Binding a strand-and-loop patch on a RICIN domain

The binder covers a patch of strands and loops on its target, a RICIN domain-containing protein from Micromonosporaceae. The surface mixes small polar side chains with an aspartate, a proline and an aromatic ring.

Target sequence: MGSGRCVDVPGFSTTSGTQLDLWDCNGGGNQSWNWAANKQVQIYGTKCMTVGGTGTTAGDPVVIADCTGAAAQQWDLNADQTVTSVANPALCLDASGGGTGNGTAVDVWYCNGGTHQAWTRG

Starting minibinder, 86 residues: MLEALKKMTPEALIAFAFQQARLIAIAAKENGRKLTAEEKELRKIAKKYIKLMAKPKSDRKPFLKMVEEFKKDRKIMIRILAEALQ

Structure prediction before any mutation:
Amino acid sequence: MGSGRCVDVPGFSTTSGTQLDLWDCNGGGNQSWNWAANKQVQIYGTKCMTVGGTGTTAGDPVVIADCTGAAAQQWDLNADQTVTSVANPALCLDASGGGTGNGTAVDVWYCNGGTHQAWTRG
Amino acid sequence: MLEALKKMTPEALIAFAFQQARLIAIAAKENGRKLTAEEKELRKIAKKYIKLMAKPKSDRKPFLKMVEEFKKDRKIMIRILAEALQ
Repeated sequence: MGSGRCVDVPGFSTTSGTQLDLWDCNGGGNQSWNWAANKQVQIYGTKCMTVGGTGTTAGDPVVIADCTGAAAQQWDLNADQTVTSVANPALCLDASGGGTGNGTAVDVWYCNGGTHQAWTRG
Repeated sequence: MLEALKKMTPEALIAFAFQQARLIAIAAKENGRKLTAEEKELRKIAKKYIKLMAKPKSDRKPFLKMVEEFKKDRKIMIRILAEALQ
């Protein structure tokens, strides 16, 4: 990941609505994301990386939720290492407040070219 | 495409224009082509405003002072994006 940490589901939660965070990469199942068909990013085989809240607004949390095929669960990994939301392509996957530490919340924010919006497949 | 661009908030348009300019530049480099004058202009305009997109909220004040300049730049960004993405 851009910060040297991984996108993490806190506490191995399987509860829909759990907001993602950054955590030291440890190879755990709660950091093992599968880039699936239909632009979905899945974990636990059944949950999708999802823009929560309104699904289209800067500052909305990124959470896990049951995969439905909705645009808020669709992502593009771009050539500049950004991950943009299909529901609103002006929004990038973002480490909140530019944070890099363990527990930093993951949200969507206006794409701005910052390192807190640069991601790689793990 | 044109109608969707016209409906974007200033923040969304600036972020989208900046993102498109970056991706266009990468694609051009990979294909061995030069950017057109319009592609360069899109990048220049978007970079001007992108600093105001940074968190925290205190950044809004400089953006408001640029309102009249932004009105002109908004029209330019929309025109270029509509042509590039048609």

The binder meets this surface mainly through its second helix, which stretches from the target's Tyr110, on a strand, to its Ala79 and Asp80, in a loop. Every structure and binding effect described here is a computational prediction, not a measurement. Each trial makes one or more swaps in the reference, meaning the best design so far, and only swaps that improve on it are carried forward.

Trial 1. Q: Hypothetically, would F16L make this binder worse at binding the target or better? A: Worse, by prediction. The binder's Phe16, on helix 2, rests against the target's Pro89, and with leucine there the binder cannot be placed reliably. Aromatic rings sit well on proline, so the smaller, branched side chain may cover that loop less well.

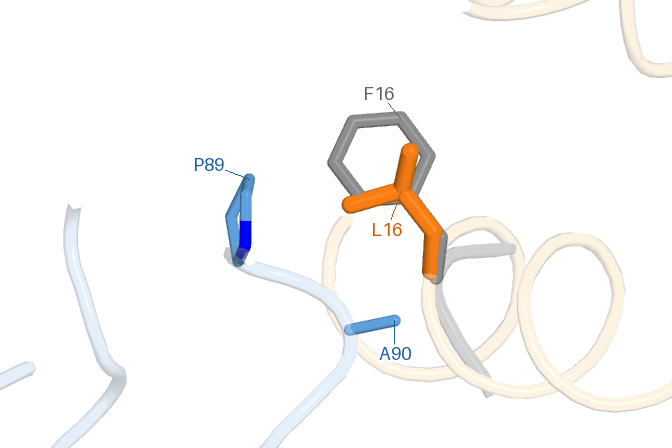
F16L beside target Pro89 and Ala90, with the old side chain in gray, the new one in orange and the target's residues in blue. In every panel, a dashed line is a polar contact in that particular model; the text follows the consensus of the predictions, so the two can differ.

Trial 2. Q: How would A12L change the interaction with the target? A: It is predicted to weaken it. The binder's Ala12, on helix 2, only grazes the target's Ala90 and Tyr110. Leucine offers more nonpolar surface, but the variant has no dependable pose, so the contacts do not explain the loss.

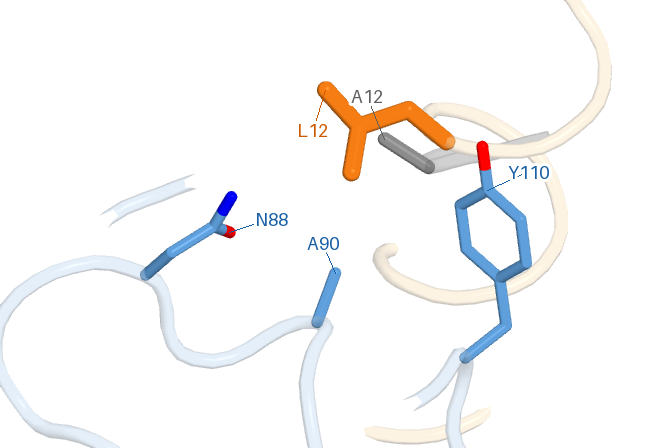
A12L with target Asn88, Ala90 and Tyr110.

Trial 3. Q: How does the E11Y+F18L+Q19R+K55N variant bind compared with the reference? A: More weakly, as modelled. In the reference, the binder's Glu11 lies on target Tyr110, Phe18 meets target Asn112 and Gly113, and Gln19 hydrogen-bonds to target Asp80 and Thr82. Lys55, in a binder loop, has no lasting contact. The variant's placement is uncertain, and no single swap can be blamed.

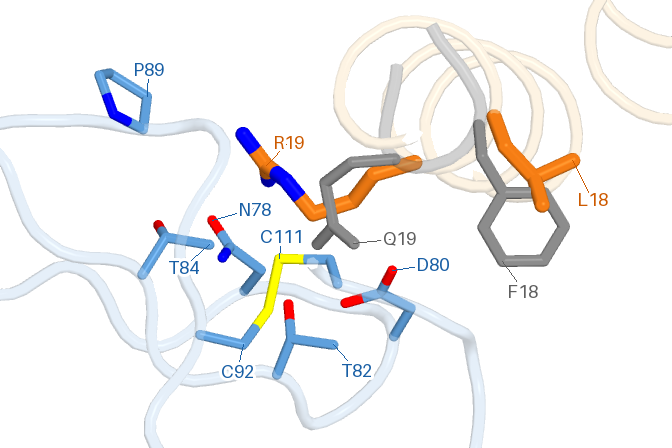
Q19R and F18L, with target residues including Asp80, Thr82, Thr84 and Cys111.

Trial 4. Q: Would E11R+A15L+F18V+L23E hurt the binder's grip on the target? A: Yes, predicted binding is far weaker. All four positions are on helix 2, where Glu11 and Ala15 touch target Tyr110, Phe18 touches target Asn112 and Gly113, and Leu23 touches target Asn78 and Asp80. No clear pose emerges. A glutamate near Asp80 could be repelled and a leucine could crowd Tyr110, but neither effect is isolated.

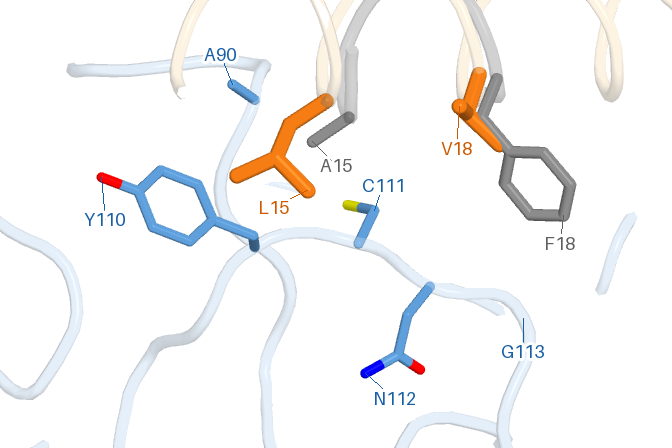
A15L and F18V laid onto the earlier design's pose, near target Tyr110, Cys111 and Asn112.

Trial 5. Q: Would A15Q make this a worse binder or a better one? A: Far worse, the prediction says. The methyl group of binder Ala15 sits directly against target Tyr110, and the glutamine variant finds no convincing fit. A longer, polar side chain probably lacks room where the helix comes this close.

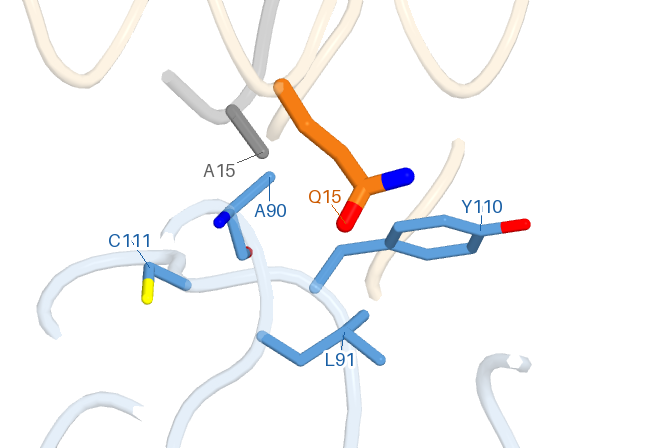
A15Q with target Ala90, Leu91, Tyr110 and Cys111.

Trial 6. Q: What would V67S do to the interaction? A: It likely wouldn't change predicted binding. Binder position 67, on helix 5, keeps no regular contact with the target as either valine or serine. The binder's Gln19 stops packing against target Thr82, at no evident cost. The starting design remains the reference.

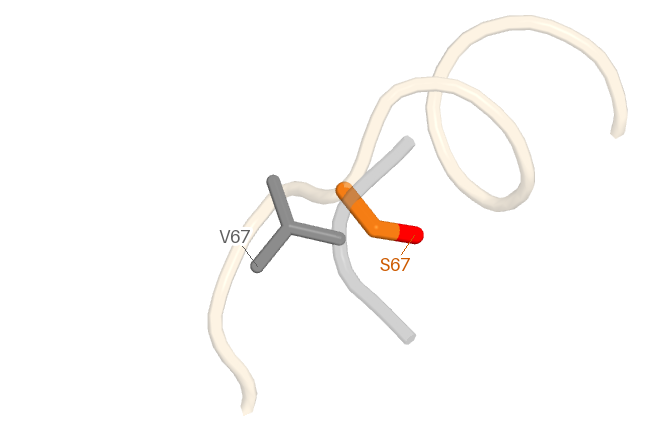
V67S, with no target residue near enough to be drawn.

Trial 7. Q: Compared with the reference, how does the Q19L variant bind? A: It is predicted to bind more tightly. The binder's Gln19 hydrogen-bonds to target Asp80 and Thr82 and lies against Thr82, Thr84 and Cys111. Leucine keeps only the Cys111 contact, while binder Ala15 now reaches Cys111 too. Burying an amide means stripping away its water, so those hydrogen bonds may be worth less than a well-fitted nonpolar side chain. Q19L is carried forward.

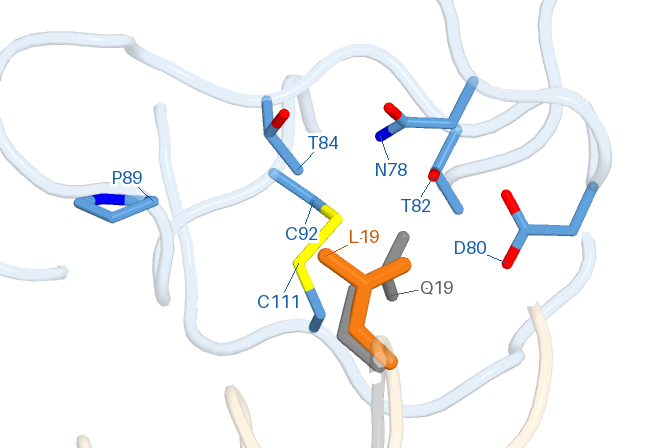
Q19L among target residues including Asp80, Thr82, Thr84 and Cys111.

Trial 8. Q: Would E11V loosen the binder's hold? A: Yes, it is expected to weaken binding. The binder's Glu11 lies against target Tyr110, whereas the valine variant cannot be positioned with confidence. Valine is shorter and less suited to helices, and either trait might matter.

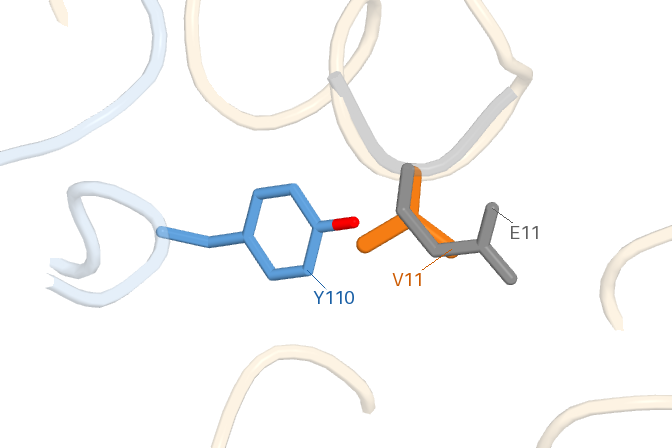
E11V beside target Tyr110.

Trial 9. Q: Hypothetically, would E11L+A15V+F16Y+L19W make binding worse or better? A: Far worse, as computed. These swaps alter the binder residues that cover target Tyr110, Cys111, Pro89 and Ala90, and no trustworthy pose results. Added bulk at positions 15, 16 and 19 may hold the helix off the surface, though the effects cannot be separated.

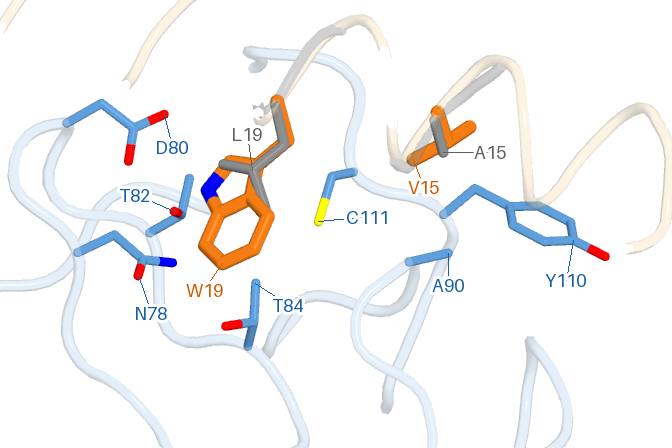
L19W and A15V laid onto the earlier design's pose, with target residues including Thr82, Tyr110 and Cys111.

Trial 10. Q: How would E11F change the interaction? A: It would weaken it, according to the prediction. The binder's Phe11 touches target Tyr110 as the glutamate does, but binder Leu23 loses its contact with target Ala79. Pairing two aromatic rings brings no net benefit here, perhaps because the new ring shifts the helix.

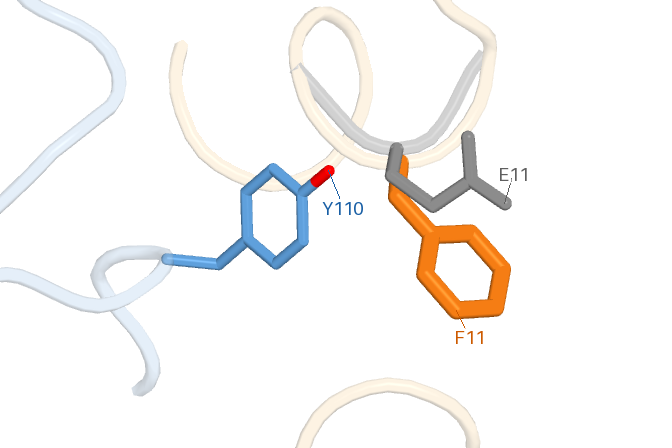
E11F beside target Tyr110.

Trial 11. Q: How does E11D+A12T+F18E+I50V bind relative to the reference? A: Far more weakly, by prediction. In the reference, binder Glu11 and Phe18 rest on target Tyr110 and Asn112 respectively. Binder Ala12 brushes target Ala90 and Tyr110, and Ile50, on helix 3, brushes target Cys111 and Asn112. The variant's pose is unresolved. Lost packing and a less stable helix are both plausible causes.

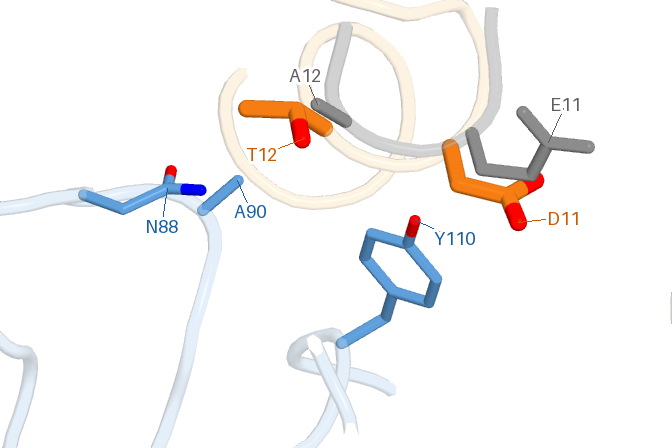
E11D and A12T laid onto the earlier design's pose, near target Asn88, Ala90 and Tyr110.

Trial 12. Q: Would E11R+F18Y+L23V+I26V hurt the binder's grip? A: Yes, modelled binding falls sharply. The binder's Leu23 and Ile26 cover target Ala79 and Asp80, while its Glu11 and Phe18 meet target Tyr110 and Asn112. Shorter valines might leave the Asp80 loop poorly covered, and arginine reverses the charge at position 11. With combined swaps and no settled pose, the cause stays open.

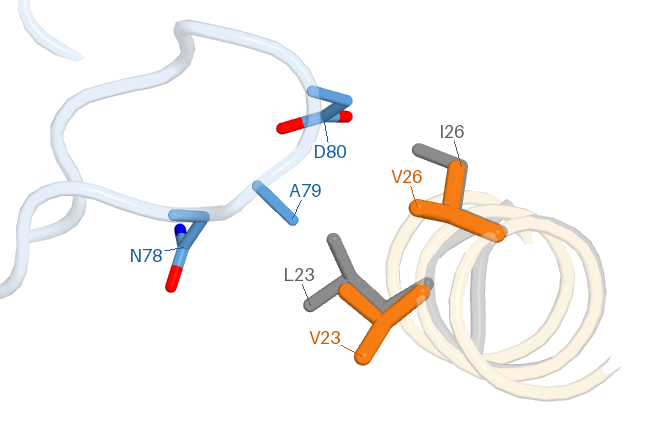
L23V and I26V laid onto the earlier design's pose, near target Asn78, Ala79 and Asp80.

Trial 13. Q: Would R22G leave binding worse or better? A: Far worse, as predicted. The binder's Arg22, on helix 2, lies against target Asp80 and forms a salt bridge with it. Glycine can do neither, and the variant has no well-defined placement. Losing the charge pair is a likely cause, although glycine may also loosen the helix.

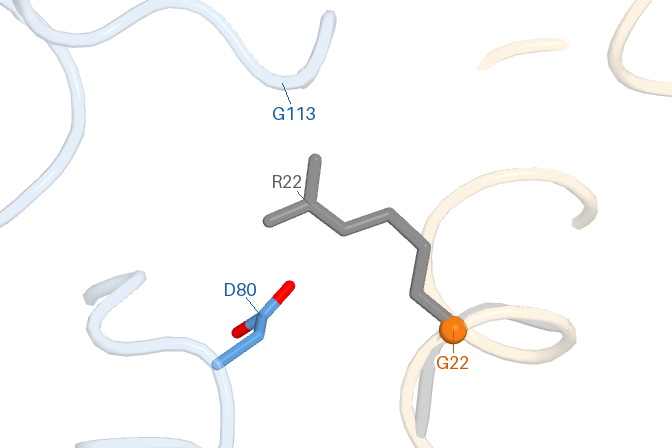
R22G laid onto the earlier design's pose, with target Asp80 and Gly113.

Trial 14. Q: How would A12E alter the interaction with the target? A: It is predicted to strengthen it. Where binder Ala12 hardly reaches the target, glutamate hydrogen-bonds to target Asn88 and rests against Ala90. Since leucine here fares worse in an earlier reference, the gain probably depends on a polar tip that finds a partner, and not on length alone. A12E joins Q19L in the reference.

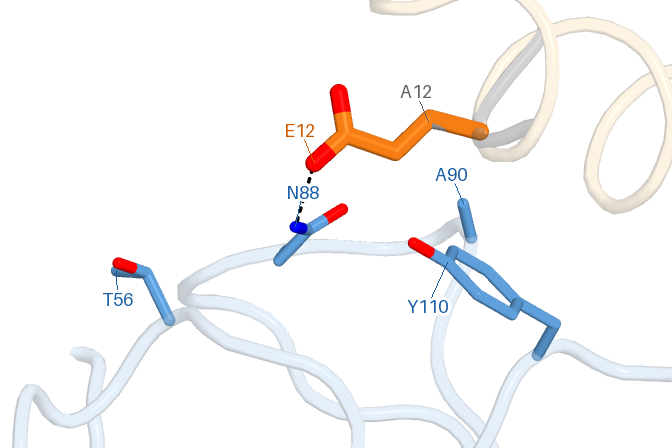
A12E with target Thr56, Asn88, Ala90 and Tyr110.

Trial 15. Q: How does the M66E variant bind compared with the reference? A: More tightly, as computed. Neither methionine nor glutamate at this position on binder helix 5 stays in touch with the target, and binder Ile50 loses its contact with target Asn112. The contacts do not explain the gain. M66E is kept.

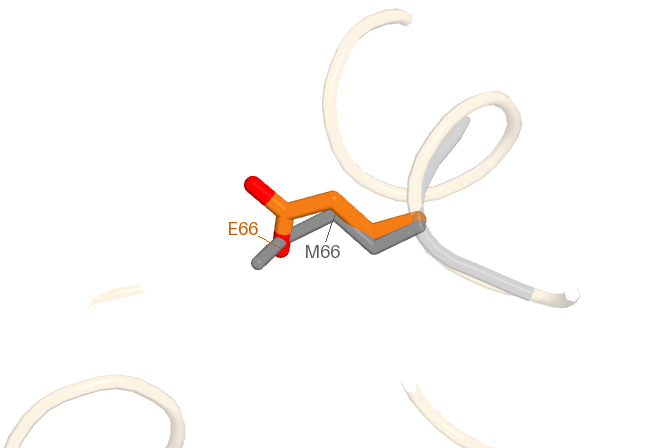
M66E, with no target residue close enough to be drawn.

Trial 16. Q: Would F16M hurt the binder's hold on the target? A: Yes, it is expected to weaken binding. Methionine still touches target Pro89 and Ala90. Binder Phe18 gains a contact with target Gly113 and binder Ile50 regains target Asn112, but binder Leu19 loses target Cys111. Together with F16L, this suggests that the flat ring seats the helix better than these nonaromatic side chains do.

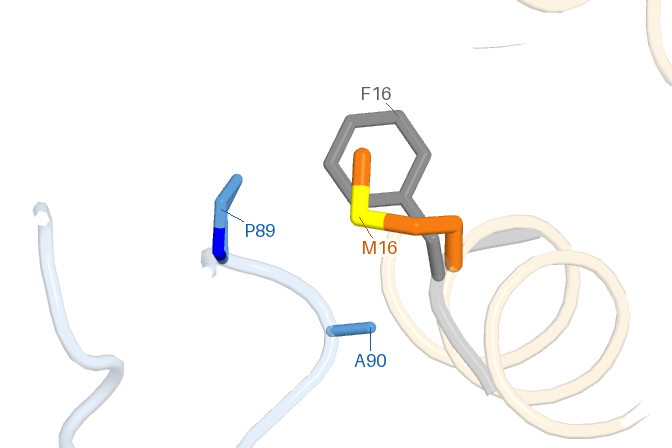
F16M beside target Pro89 and Ala90.

Trial 17. Q: Hypothetically, would A4K+F18Y+K44R+R60W make this binder worse or better? A: Better, by prediction. The binder's Tyr18 rests on target Asn112 as phenylalanine does, and binder Ile50 gains a contact with the same residue. Binder positions 4, 44 and 60, on helices 1, 3 and 4, have no persistent target contact before or after. F18Y is the only swap at the interface, but it is not tested alone and cannot take the credit. All four are carried forward.

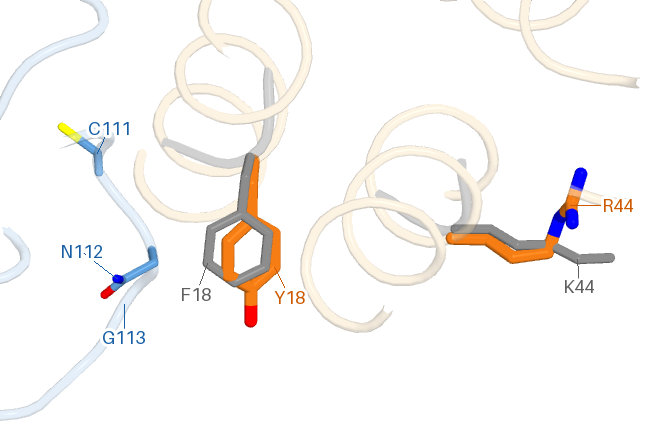
F18Y and K44R, with target Cys111, Asn112 and Gly113.

The best design overall carries A4K+A12E+F18Y+Q19L+K44R+R60W+M66E. It is predicted to bind far better than the start, and its interface is modelled with confidence.

Final sequence: MLEKLKKMTPEELIAFAYLQARLIAIAAKENGRKLTAEEKELRRIAKKYIKLMAKPKSDWKPFLKEVEEFKKDRKIMIRILAEALQ

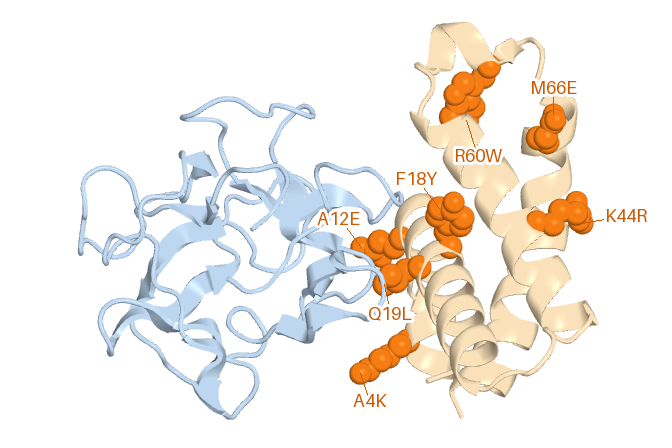
The whole final complex, with the target in pale blue, the binder in pale orange and the side chains that differ from the start as orange spheres.

The predictions favor a binder that lays one helix across this patch. Around target Tyr110 and Cys111, they favor glutamate at binder position 11, a small alanine at 15 and leucine at 19, which in the final design also touches target Thr82. On the neighboring loop, they favor glutamate at 12 to hydrogen-bond with target Asn88, and phenylalanine at 16 to cover target Pro89 and Ala90.

Further along, the favored design pairs Arg22 with target Asp80 and sets the nonpolar Leu23 and Ile26 against the same loop. It keeps an aromatic ring at 18 against target Asn112, although the evidence for positions 18, 23 and 26 comes only from combined swaps. From helix 3, Ile50 and Met53 add contacts with target Asn112 and Tyr110 respectively.

The predictions argue against removing Arg22, enlarging Ala15, trading Phe16 for leucine or methionine, or placing valine or phenylalanine at 11 or leucine at 12. Nonpolar surface helps predicted binding at position 19 but not at 11 or 12, so each side chain has to suit the part of the target that it faces.